How does a small protein grip a surface where oily side chains sit beside acidic ones? Covering hydrophobic groups is favorable, but taking water away from a carboxylate is costly unless a polar partner replaces it. A site formed by helices and a loop on the viral A-type inclusion protein poses this problem to a nanobody.

The target sequence is: MKQQYLIITLAGLLLASCSNHKAQEKDAMNEVIKVHDVAMEKSEQVVKNNILLDSLIKTKAVDSATASNVTQNLSAADKAMEDWMHQFEVEHEGKSHDETMQYMADQKTQIEKVNKQLDAAINQSNQYLSTQKK

The starting nanobody is: EVKLVESGGGLVQPGGSLRLSCAASGFTVSTRVMAWYRQTPGKQRDLVADIIYRGITNYGDSVKGRFTISRDNTKNTVYLQMNSLKPEDTAVYYCTAAVFFKGGTNEEYRSWGQGTQVTVSS

Co-folded model of the target and the binder:
């Protein structure tokens, strides 16, 4: 009687603990996706600015030498976003809870760095474009 | 909250055209793989078309050259222009949204609309 109740109670606690782990892993994934969504919208702006600058260079409306660093940084930020998206893995079969949580934390840090790179490229390109308006 | 609302389905004769619309809320359509799937009774859902990062499009073999997927980021809407419709195009058409990752998308994170019926009959 007591040992049967202990076994049932312990199994119930183990099942509840596993359910909490899956919820925590899903929440960590959702936090990564939130940063991804912010970065993706910035990536669209990076592409817009790069296309505009390429057009202005081709029509000689801006000097290619002074625009070179700006276009390089836009392209690098866009590549950083693309590279991150192609390496991020959603399936973690065979990994422990701790391994999964660490992976999500690491990936969140990585996408946050991409997000800052996108911001820097957008700010630089917007400042450059504003100096070219006449 | 992610929400997808399809519209534009209906009854059309063979050779006719329809334009399906999918209005999205809770996310920006450019941050997702947006796709149209269709399902006929007793069959699995089949990919019709998708549009991914940077506007790259893919089509199922049976619809290439007849269907065009597009998106309008200002309206946060995805479209499926269906031309030269055939009776075999009769299905429920679903709009979907998924985040693009290595190895494709995870079904757990794919969002589905309610579907819109397209019927092609003489």
């Amino acid at each position: 009687m007591k040992q049967q109740y202990l076994i049932i109670t312990l199994a119930g606690l183990l099942l509840a603990s596993c359910s909490n782990h899956k919820a925590q892993e899903k929440d960590a994934m959702n936090e990564v996706i939130k940063v991804h969504d912010v970065a993706m919208e910035k990536s669209e702006q990076v592409v817009k600015n790069n296309i505009l600058l390429d057009s202005l260079i081709k029509t000689k409306a801006v000097d290619s030498a002074t625009a070179s660093n700006v276009t390089q940084n836009l392209s690098a930020a866009d590549k950083a976003m693309e590279d991150w998206m192609h390496q991020f893995e959603v399936e973690h079969e065979g990994k422990s809870h701790d391994e999964t949580m660490q992976y999500m934390a690491d990936q969140k840090t990585q996408i946050e760095k991409v997000n800052k790179q996108l911001d820097a490229a957008i700010n630089q390109s917007n400042q450059y474009l504003s100096t070219q308006k006449k | 909250e992610v929400k997808l609302v399809e519209s534009g389905g209906g009854l059309v004769q063979p050779g006719g055209s329809l334009r399906l619309s999918c209005a999205a809320s809770g996310f920006t359509v450019s941050t997702r793989v947006m796709a149209w799937y269709r399902q006929t009774p007793g069959k699995q859902r089949d990919l019709v078309a998708d549009i991914i990062y940077r506007g790259i499009t893919n089509y199922g073999d049976s619809v290439k050259g007849r269907f065009t997927i597009s998106r309008d980021n200002t309206k946060n809407t995805v479209y499926l222009q269906m031309n030269s419709l055939k009776p075999e195009d009769t299905a429920v058409y679903y709009c979907t949204a998924a985040v693009f990752f290595k190895g494709g998308t995870n079904e757990e994170y794919r969002s589905w609309g309610q579907g819109t019926q397209v019927t092609v009959s003489s």

All structures and outcomes here are computed predictions, and none has been confirmed by experiment. Numbering runs sequentially along each chain rather than following an antibody scheme. Mutations are always in the binder, and each mutant is compared with the template, the best design so far.

## Mutant 1

In CDR1, Ser30 grazes target Met40 and Glu44, and Thr31 rests on Met40. In CDR3, Tyr109 covers target Met29 and Ile33. Is predicted binding lower or higher after Ser30Thr, Thr31Glu and Tyr109Gln?

Much lower, and no reliable pose emerges. The acidic helix may repel the new glutamate, while glutamine may cover hydrophobic residues poorly.

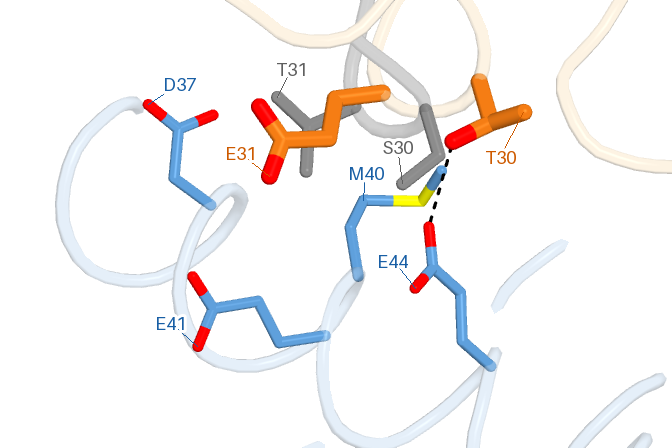
Thr31Glu and Ser30Thr, with old side chains gray, new ones orange, and target Asp37, Met40, Glu41 and Glu44 blue. Dashes in these pictures mark polar contacts in a single prediction; the text goes by what most predictions agree on, which may be fewer bonds.

## Mutant 2

Binder Ser30 sits at the interface's edge, and Phe100 in CDR3 leans on target His86. How do Ser30Gly and Phe100Arg alter the interaction?

The predicted interaction is diminished. Gly30 brushes target Met40, and Arg100 finds no lasting partner. Losing the ring may outweigh the new contacts from binder Phe101 to target His36 and from binder Asn106 to the backbone of target Val90.

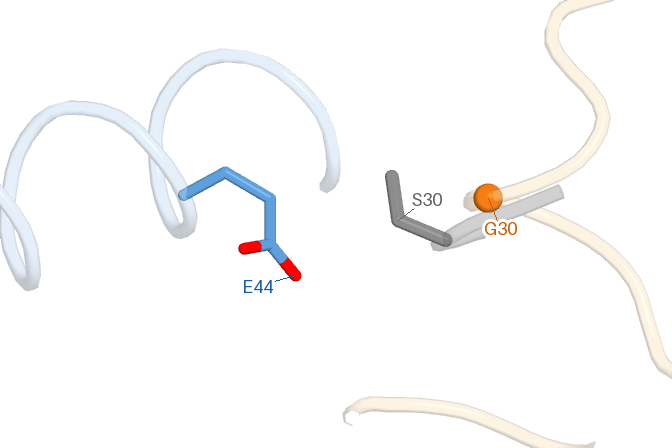
Ser30Gly beside target Glu44.

## Mutant 3

Binder Thr31 meets target Met40, binder Val99 meets target Ile33 and His36, and binder Phe100 meets target His86. Do Thr31Phe, Val99Leu and Phe100Tyr cost us any binding?

No, they bring a large predicted gain, and this becomes the template. Phe31 spreads across target Asp37, Met40, Glu41 and Glu44, Leu99 holds target Ile33, and Tyr100 skims target Met85. The binder's unchanged Phe101 also gains target Ile33, His36 and Met85. Broader coverage of the helix and a better seated CDR3 are plausible causes, though no single mutation can claim the credit.

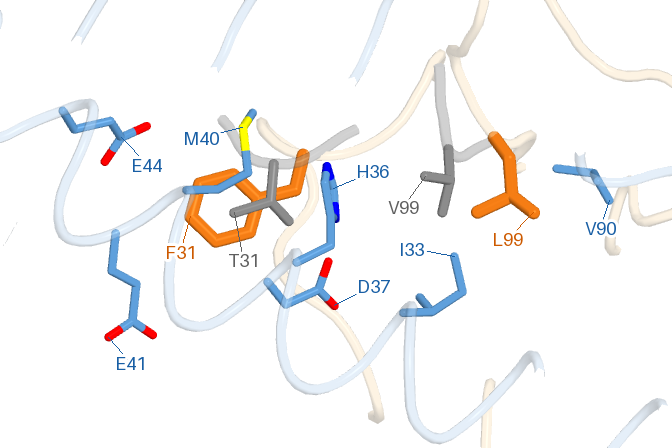
Thr31Phe and Val99Leu with target Ile33, His36, Asp37, Met40, Glu41 and Glu44.

## Mutant 4

Arg54 in CDR2 forms salt bridges with target Asp78 and Glu82, while Glu108 in CDR3 lies against the like charge of target Glu91. Do Arg54Thr and Glu108Lys compromise binding?

They don't; they strengthen it in the prediction, and both join the template. Thr54 has no stable contact, and Lys108 rests against target Glu91 without forming a salt bridge. Relief of charge repulsion probably more than repays the loss of the arginine's bridges.

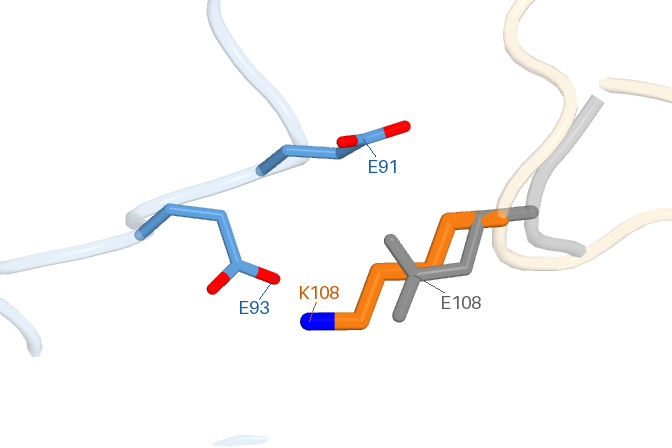
Glu108Lys near target Glu91 and Glu93.

## Mutant 5

In CDR3, Gly103 brushes target His86, and Tyr109 now covers target Met29 and Val90. Are Gly103Lys and Tyr109Leu likely to hurt the interaction?

Yes, they are predicted to hurt it badly. Leu109 keeps the tyrosine's partners, but Lys103 finds none. Although binder Lys108 gains a salt bridge to target Glu93, binder Phe31, Phe101 and Lys102 lose target Glu44, Ile33 and His86, respectively. Replacing the flexible glycine may disturb how the loop sits.

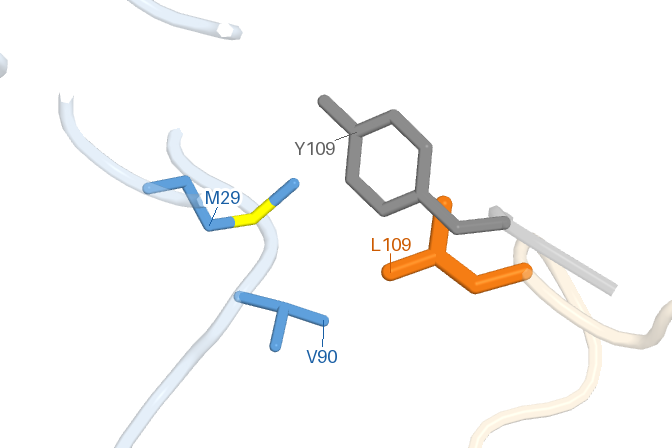
Tyr109Leu with target Met29 and Val90.

## Mutant 6

Arg32 in CDR1 forms a salt bridge with target Asp37. In CDR3, Gly103 grazes target His86 and Asn106 touches target Val90. Is binding lower or higher after Arg32Gln, Gly103Ala and Asn106Asp?

Far lower in the prediction, and the binder cannot be placed with confidence. Removing a paired positive charge and adding a negative one probably suits this acidic surface poorly, and alanine may also constrain the loop.

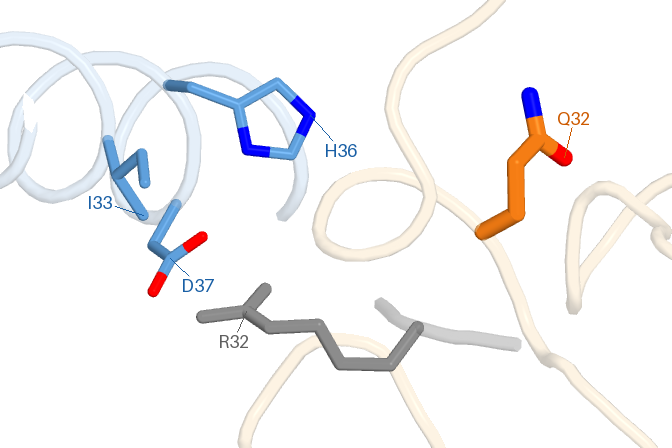
Arg32Gln with target Ile33, His36 and Asp37.

## Mutant 7

Binder Phe31 lies along the target helix from Asp37 to Glu44. Tyr53 in CDR2 spans target Met40 and Met85, and binder Lys108 meets target Glu91. What do Phe31Thr, Tyr53Ser and Lys108Glu do to the interaction?

The computed interaction is greatly diminished. Thr31 reaches only target Asp37 and Met40, Ser53 scarcely reaches Met40, and Glu108 again faces a like charge. A hydrogen bond from binder Thr28 to target Glu41 apparently cannot offset the lost rings and renewed repulsion.

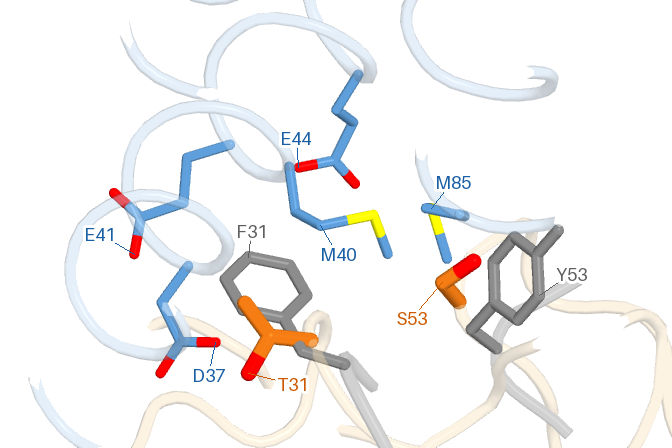
Phe31Thr and Tyr53Ser with target Asp37, Met40, Glu41, Glu44 and Met85.

## Mutant 8

Binder Phe31 covers the helix around target Met40, and binder Leu99 contacts target Ile33. Does restoring the starting residues, through Phe31Thr and Leu99Val, cost us anything?

Yes, much of the predicted binding is lost, and the pose becomes uncertain. Because binder Tyr100 stays in place, at least one of the two larger side chains evidently matters, probably by burying more hydrophobic surface.

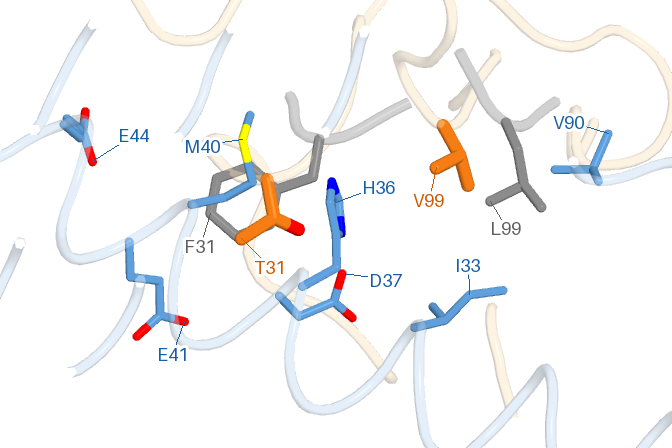
Phe31Thr and Leu99Val with target Ile33, His36, Asp37, Met40, Glu41 and Glu44.

## Mutant 9

Lys102 in CDR3 makes a backbone hydrogen bond with target Met85, lies along target His86 and Gln87, and forms a salt bridge with target Glu89. Binder Lys108 meets target Glu91. Do Lys102Arg and Lys108Glu compromise binding?

Yes, predicted binding is compromised. Arg102 preserves the lysine's contacts and adds target Phe88, so suspicion falls on Glu108, whose carboxylate sits beside that of target Glu91.

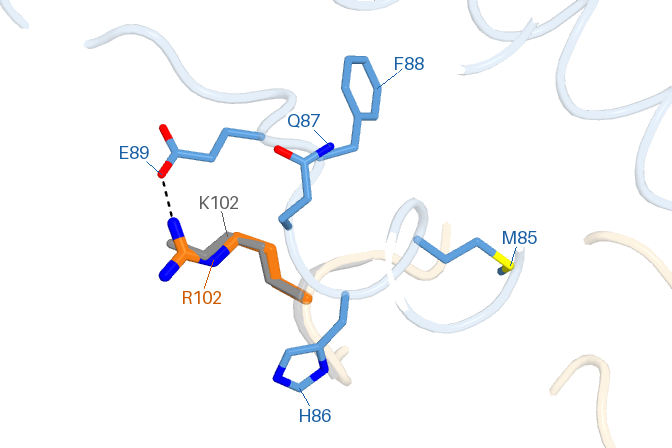
Lys102Arg along target Met85 through Glu89.

## Mutant 10

Binder Asn106 and Lys108 touch the target loop at Val90 and Glu91, respectively. Would Asn106Tyr and Lys108Tyr be expected to hurt?

Yes, the modelled interaction weakens. Tyr106 reaches both loop residues, but Tyr108 makes no persistent contact. Giving up a positive charge near this acidic loop may cost more than the added ring contact returns.

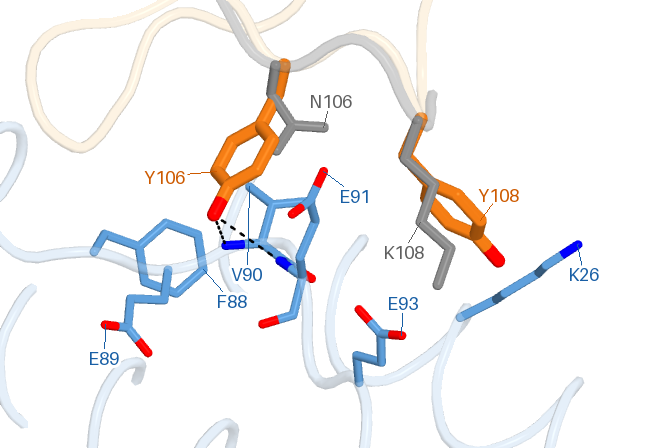
Asn106Tyr and Lys108Tyr with target Lys26, Phe88, Glu89, Val90, Glu91 and Glu93.

## Mutant 11

Binder Arg32 pairs with target Asp37, while binder Leu99 and Lys108 touch target Ile33 and Glu91. Does binding fall or rise with Arg32Tyr, Leu99Tyr and Lys108Asn?

It is predicted to fall steeply. Tyr32 contacts target Met40, Tyr99 meets target Ile33 and His36 and hydrogen-bonds to Asp37, and Asn108 is left without a partner. The binder shifts, separating its Phe31 from target Asp37 and Glu44 and its Tyr53 from target Met40. Extra bulk and the missing salt bridge may together unseat it.

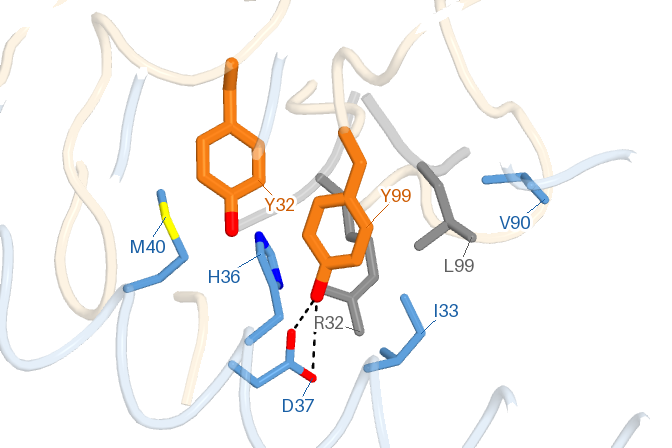
Leu99Tyr and Arg32Tyr with target Ile33, His36, Asp37, Met40 and Val90.

## Mutant 12

Binder Lys102 holds the backbone of target Met85 and the charge of target Glu89, and binder Asn106 touches target Val90. How do Lys102His and Asn106Ile change the interaction?

They leave the predicted interaction essentially unaltered, so the template stays. His102 keeps the backbone bond and adds hydrogen bonds to the backbones of target His86 and Phe88, which may compensate for the lost salt bridge. Ile106 still contacts target Val90.

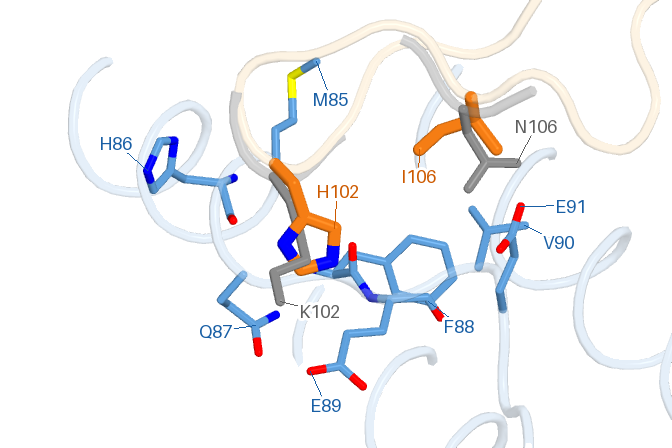
Lys102His and Asn106Ile along target Met85 through Glu91.

## Mutant 13

Phe101 in CDR3 nestles among target Ile33, His36, Trp84, Met85, Phe88 and Val90. Binder Tyr100 skims target Met85, and binder Asn106 meets target Val90. Is there a cost to Tyr100Phe, Phe101Tyr and Asn106Tyr?

Yes, a large loss of predicted binding. Phe100 settles on target Met85 and Phe88, but Tyr101 has no stable contact, and Tyr106 only grazes target Glu91. Binder Lys102 loses its backbone bond too. The largely hydrophobic pocket may reject tyrosine's hydroxyl, rearranging the loop.

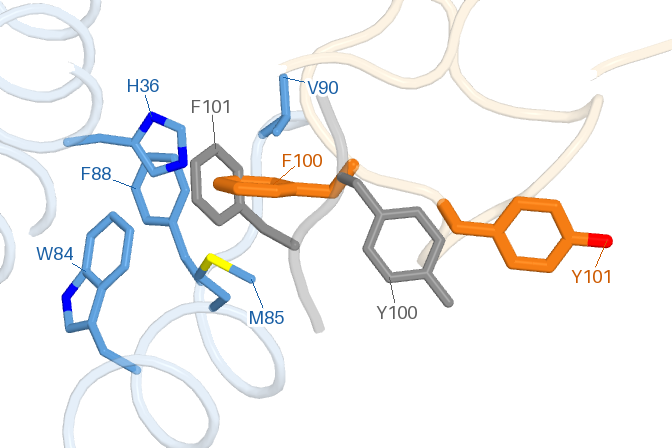
Phe101Tyr and Tyr100Phe, with the old binder laid onto the new pose, near target His36, Trp84, Met85, Phe88 and Val90.

## Mutant 14

Binder Tyr100 and Gly103 make only glancing contact with target Met85 and His86, respectively. Do Tyr100Asp and Gly103Pro compromise binding?

Yes, severely in the prediction. Both new residues still touch the target lightly. Hydrogen bonds appear from binder Ser30 and Lys102 to target Glu44 and Phe88, while binder Asn106 loses target Val90. These contacts do not explain so large a drop; added negative charge or proline's rigidity might.

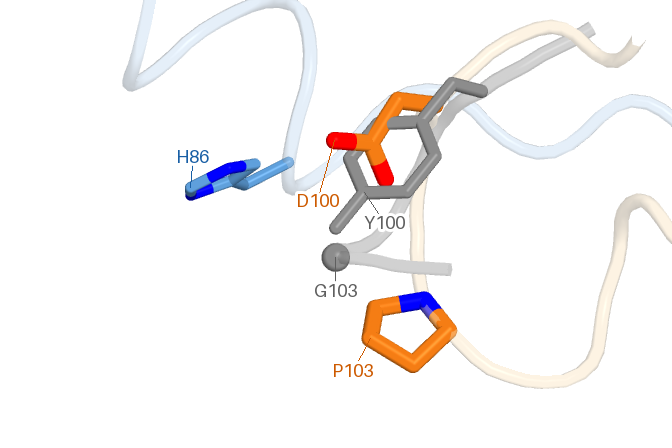
Tyr100Asp and Gly103Pro near target His86.

## Mutant 15

Binder Lys102 runs along the target between Met85 and Glu89, binder Gly103 brushes target His86, and binder Tyr109 covers target Met29 and Val90. Are Lys102Arg, Gly103Ser and Tyr109Val likely to do harm?

Yes, the computed interaction is far weaker. Arg102 keeps the backbone bond and salt bridge but loses target His86 and Gln87, Ser103 has no lasting contact, and Val109 reaches only target Met29. A less pliable loop and reduced hydrophobic coverage could both contribute.

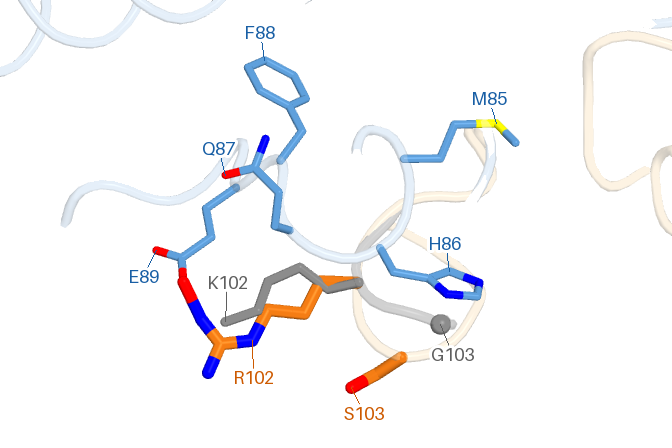
Lys102Arg and Gly103Ser along target Met85 through Glu89.

## Mutant 16

Binder Tyr53 spans target Met40 and Met85, while the side chain of binder Lys102 engages target His86, Gln87 and Glu89. Is binding lower or higher after Tyr53Phe and Lys102Asn?

Lower, by prediction. Phe53 keeps both methionines, whereas Asn102 retains only the backbone bond to target Met85. Unlike histidine, asparagine offers nothing in place of the salt bridge, which probably contributes to the decline.

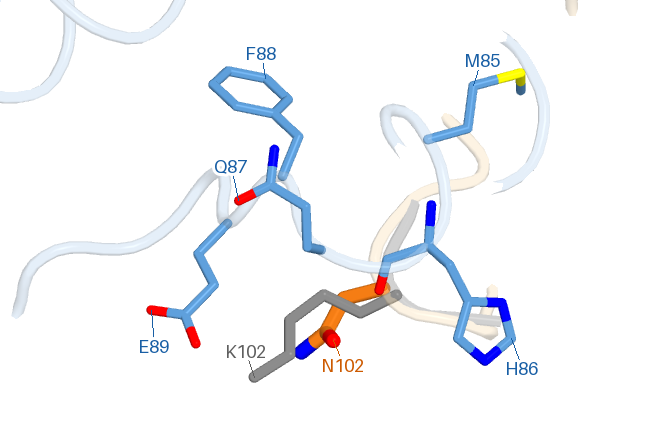
Lys102Asn along target Met85 through Glu89.

## Mutant 17

Binder Phe31 covers the helix around target Met40, binder Phe101 fills the hydrophobic pocket, and binder Gly103 skims target His86. How do Phe31Leu, Phe101Pro and Gly103Ala alter the interaction?

The predicted interaction is sharply diminished, with no trustworthy pose to inspect. Removing two well engaged rings while stiffening CDR3 is a plausible cause.

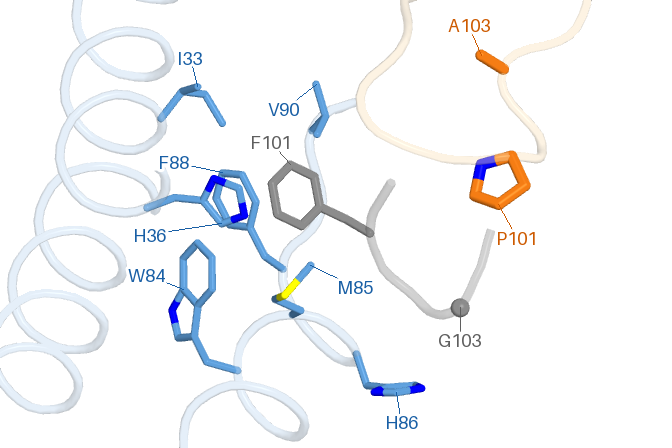
Phe101Pro and Gly103Ala, with the mutant laid onto the template's pose, near target Ile33, His36, Trp84, Met85, His86, Phe88 and Val90.

## What the target asks of a binder

The best design is mutant 4, which carries Thr31Phe, Arg54Thr, Val99Leu, Phe100Tyr and Glu108Lys. It is predicted to bind far better than the starting nanobody, through a confidently modelled interface.

Its sequence is: EVKLVESGGGLVQPGGSLRLSCAASGFTVSFRVMAWYRQTPGKQRDLVADIIYTGITNYGDSVKGRFTISRDNTKNTVYLQMNSLKPEDTAVYYCTAALYFKGGTNEKYRSWGQGTQVTVSS

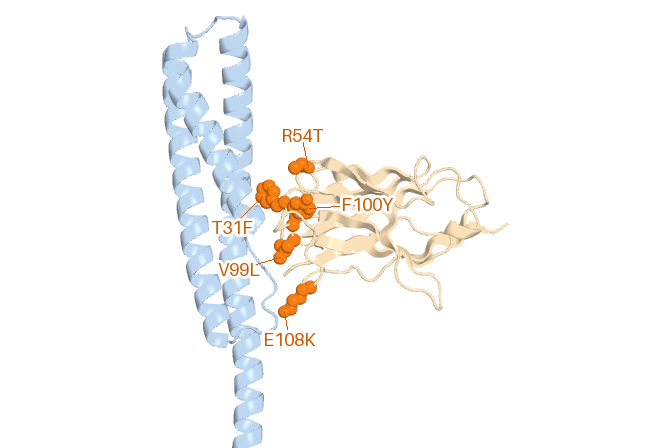
The final complex, with the target pale blue, the binder pale orange, and side chains that differ from the start as orange spheres.

The predictions favor a hydrophobic center, with binder Phe101 in the pocket lined by target Ile33, His36, Trp84, Met85, Phe88 and Val90. Around it they favor aromatic rings at binder positions 31 and 53 over target Met40, leucine at 99 against target Ile33, and tyrosine at 109 over target Met29 and Val90.

At the acidic rim, they favor binder Arg32 opposite target Asp37 and binder Lys108 beside target Glu91. Binder position 102 does best when side-chain contacts, from lysine or histidine, support its backbone bond to target Met85. Position 106 accepts asparagine or isoleucine against target Val90. Not every salt bridge is needed, since the best design does without those of binder Arg54.

The predictions disfavor acidic residues facing this site, smaller side chains at 31 and 109, and a hydroxyl or proline at 101. Every mutant that replaces binder Gly103 also fares much worse, so that glycine is best kept. Because the mutations always come in groups, each of these preferences remains an inference.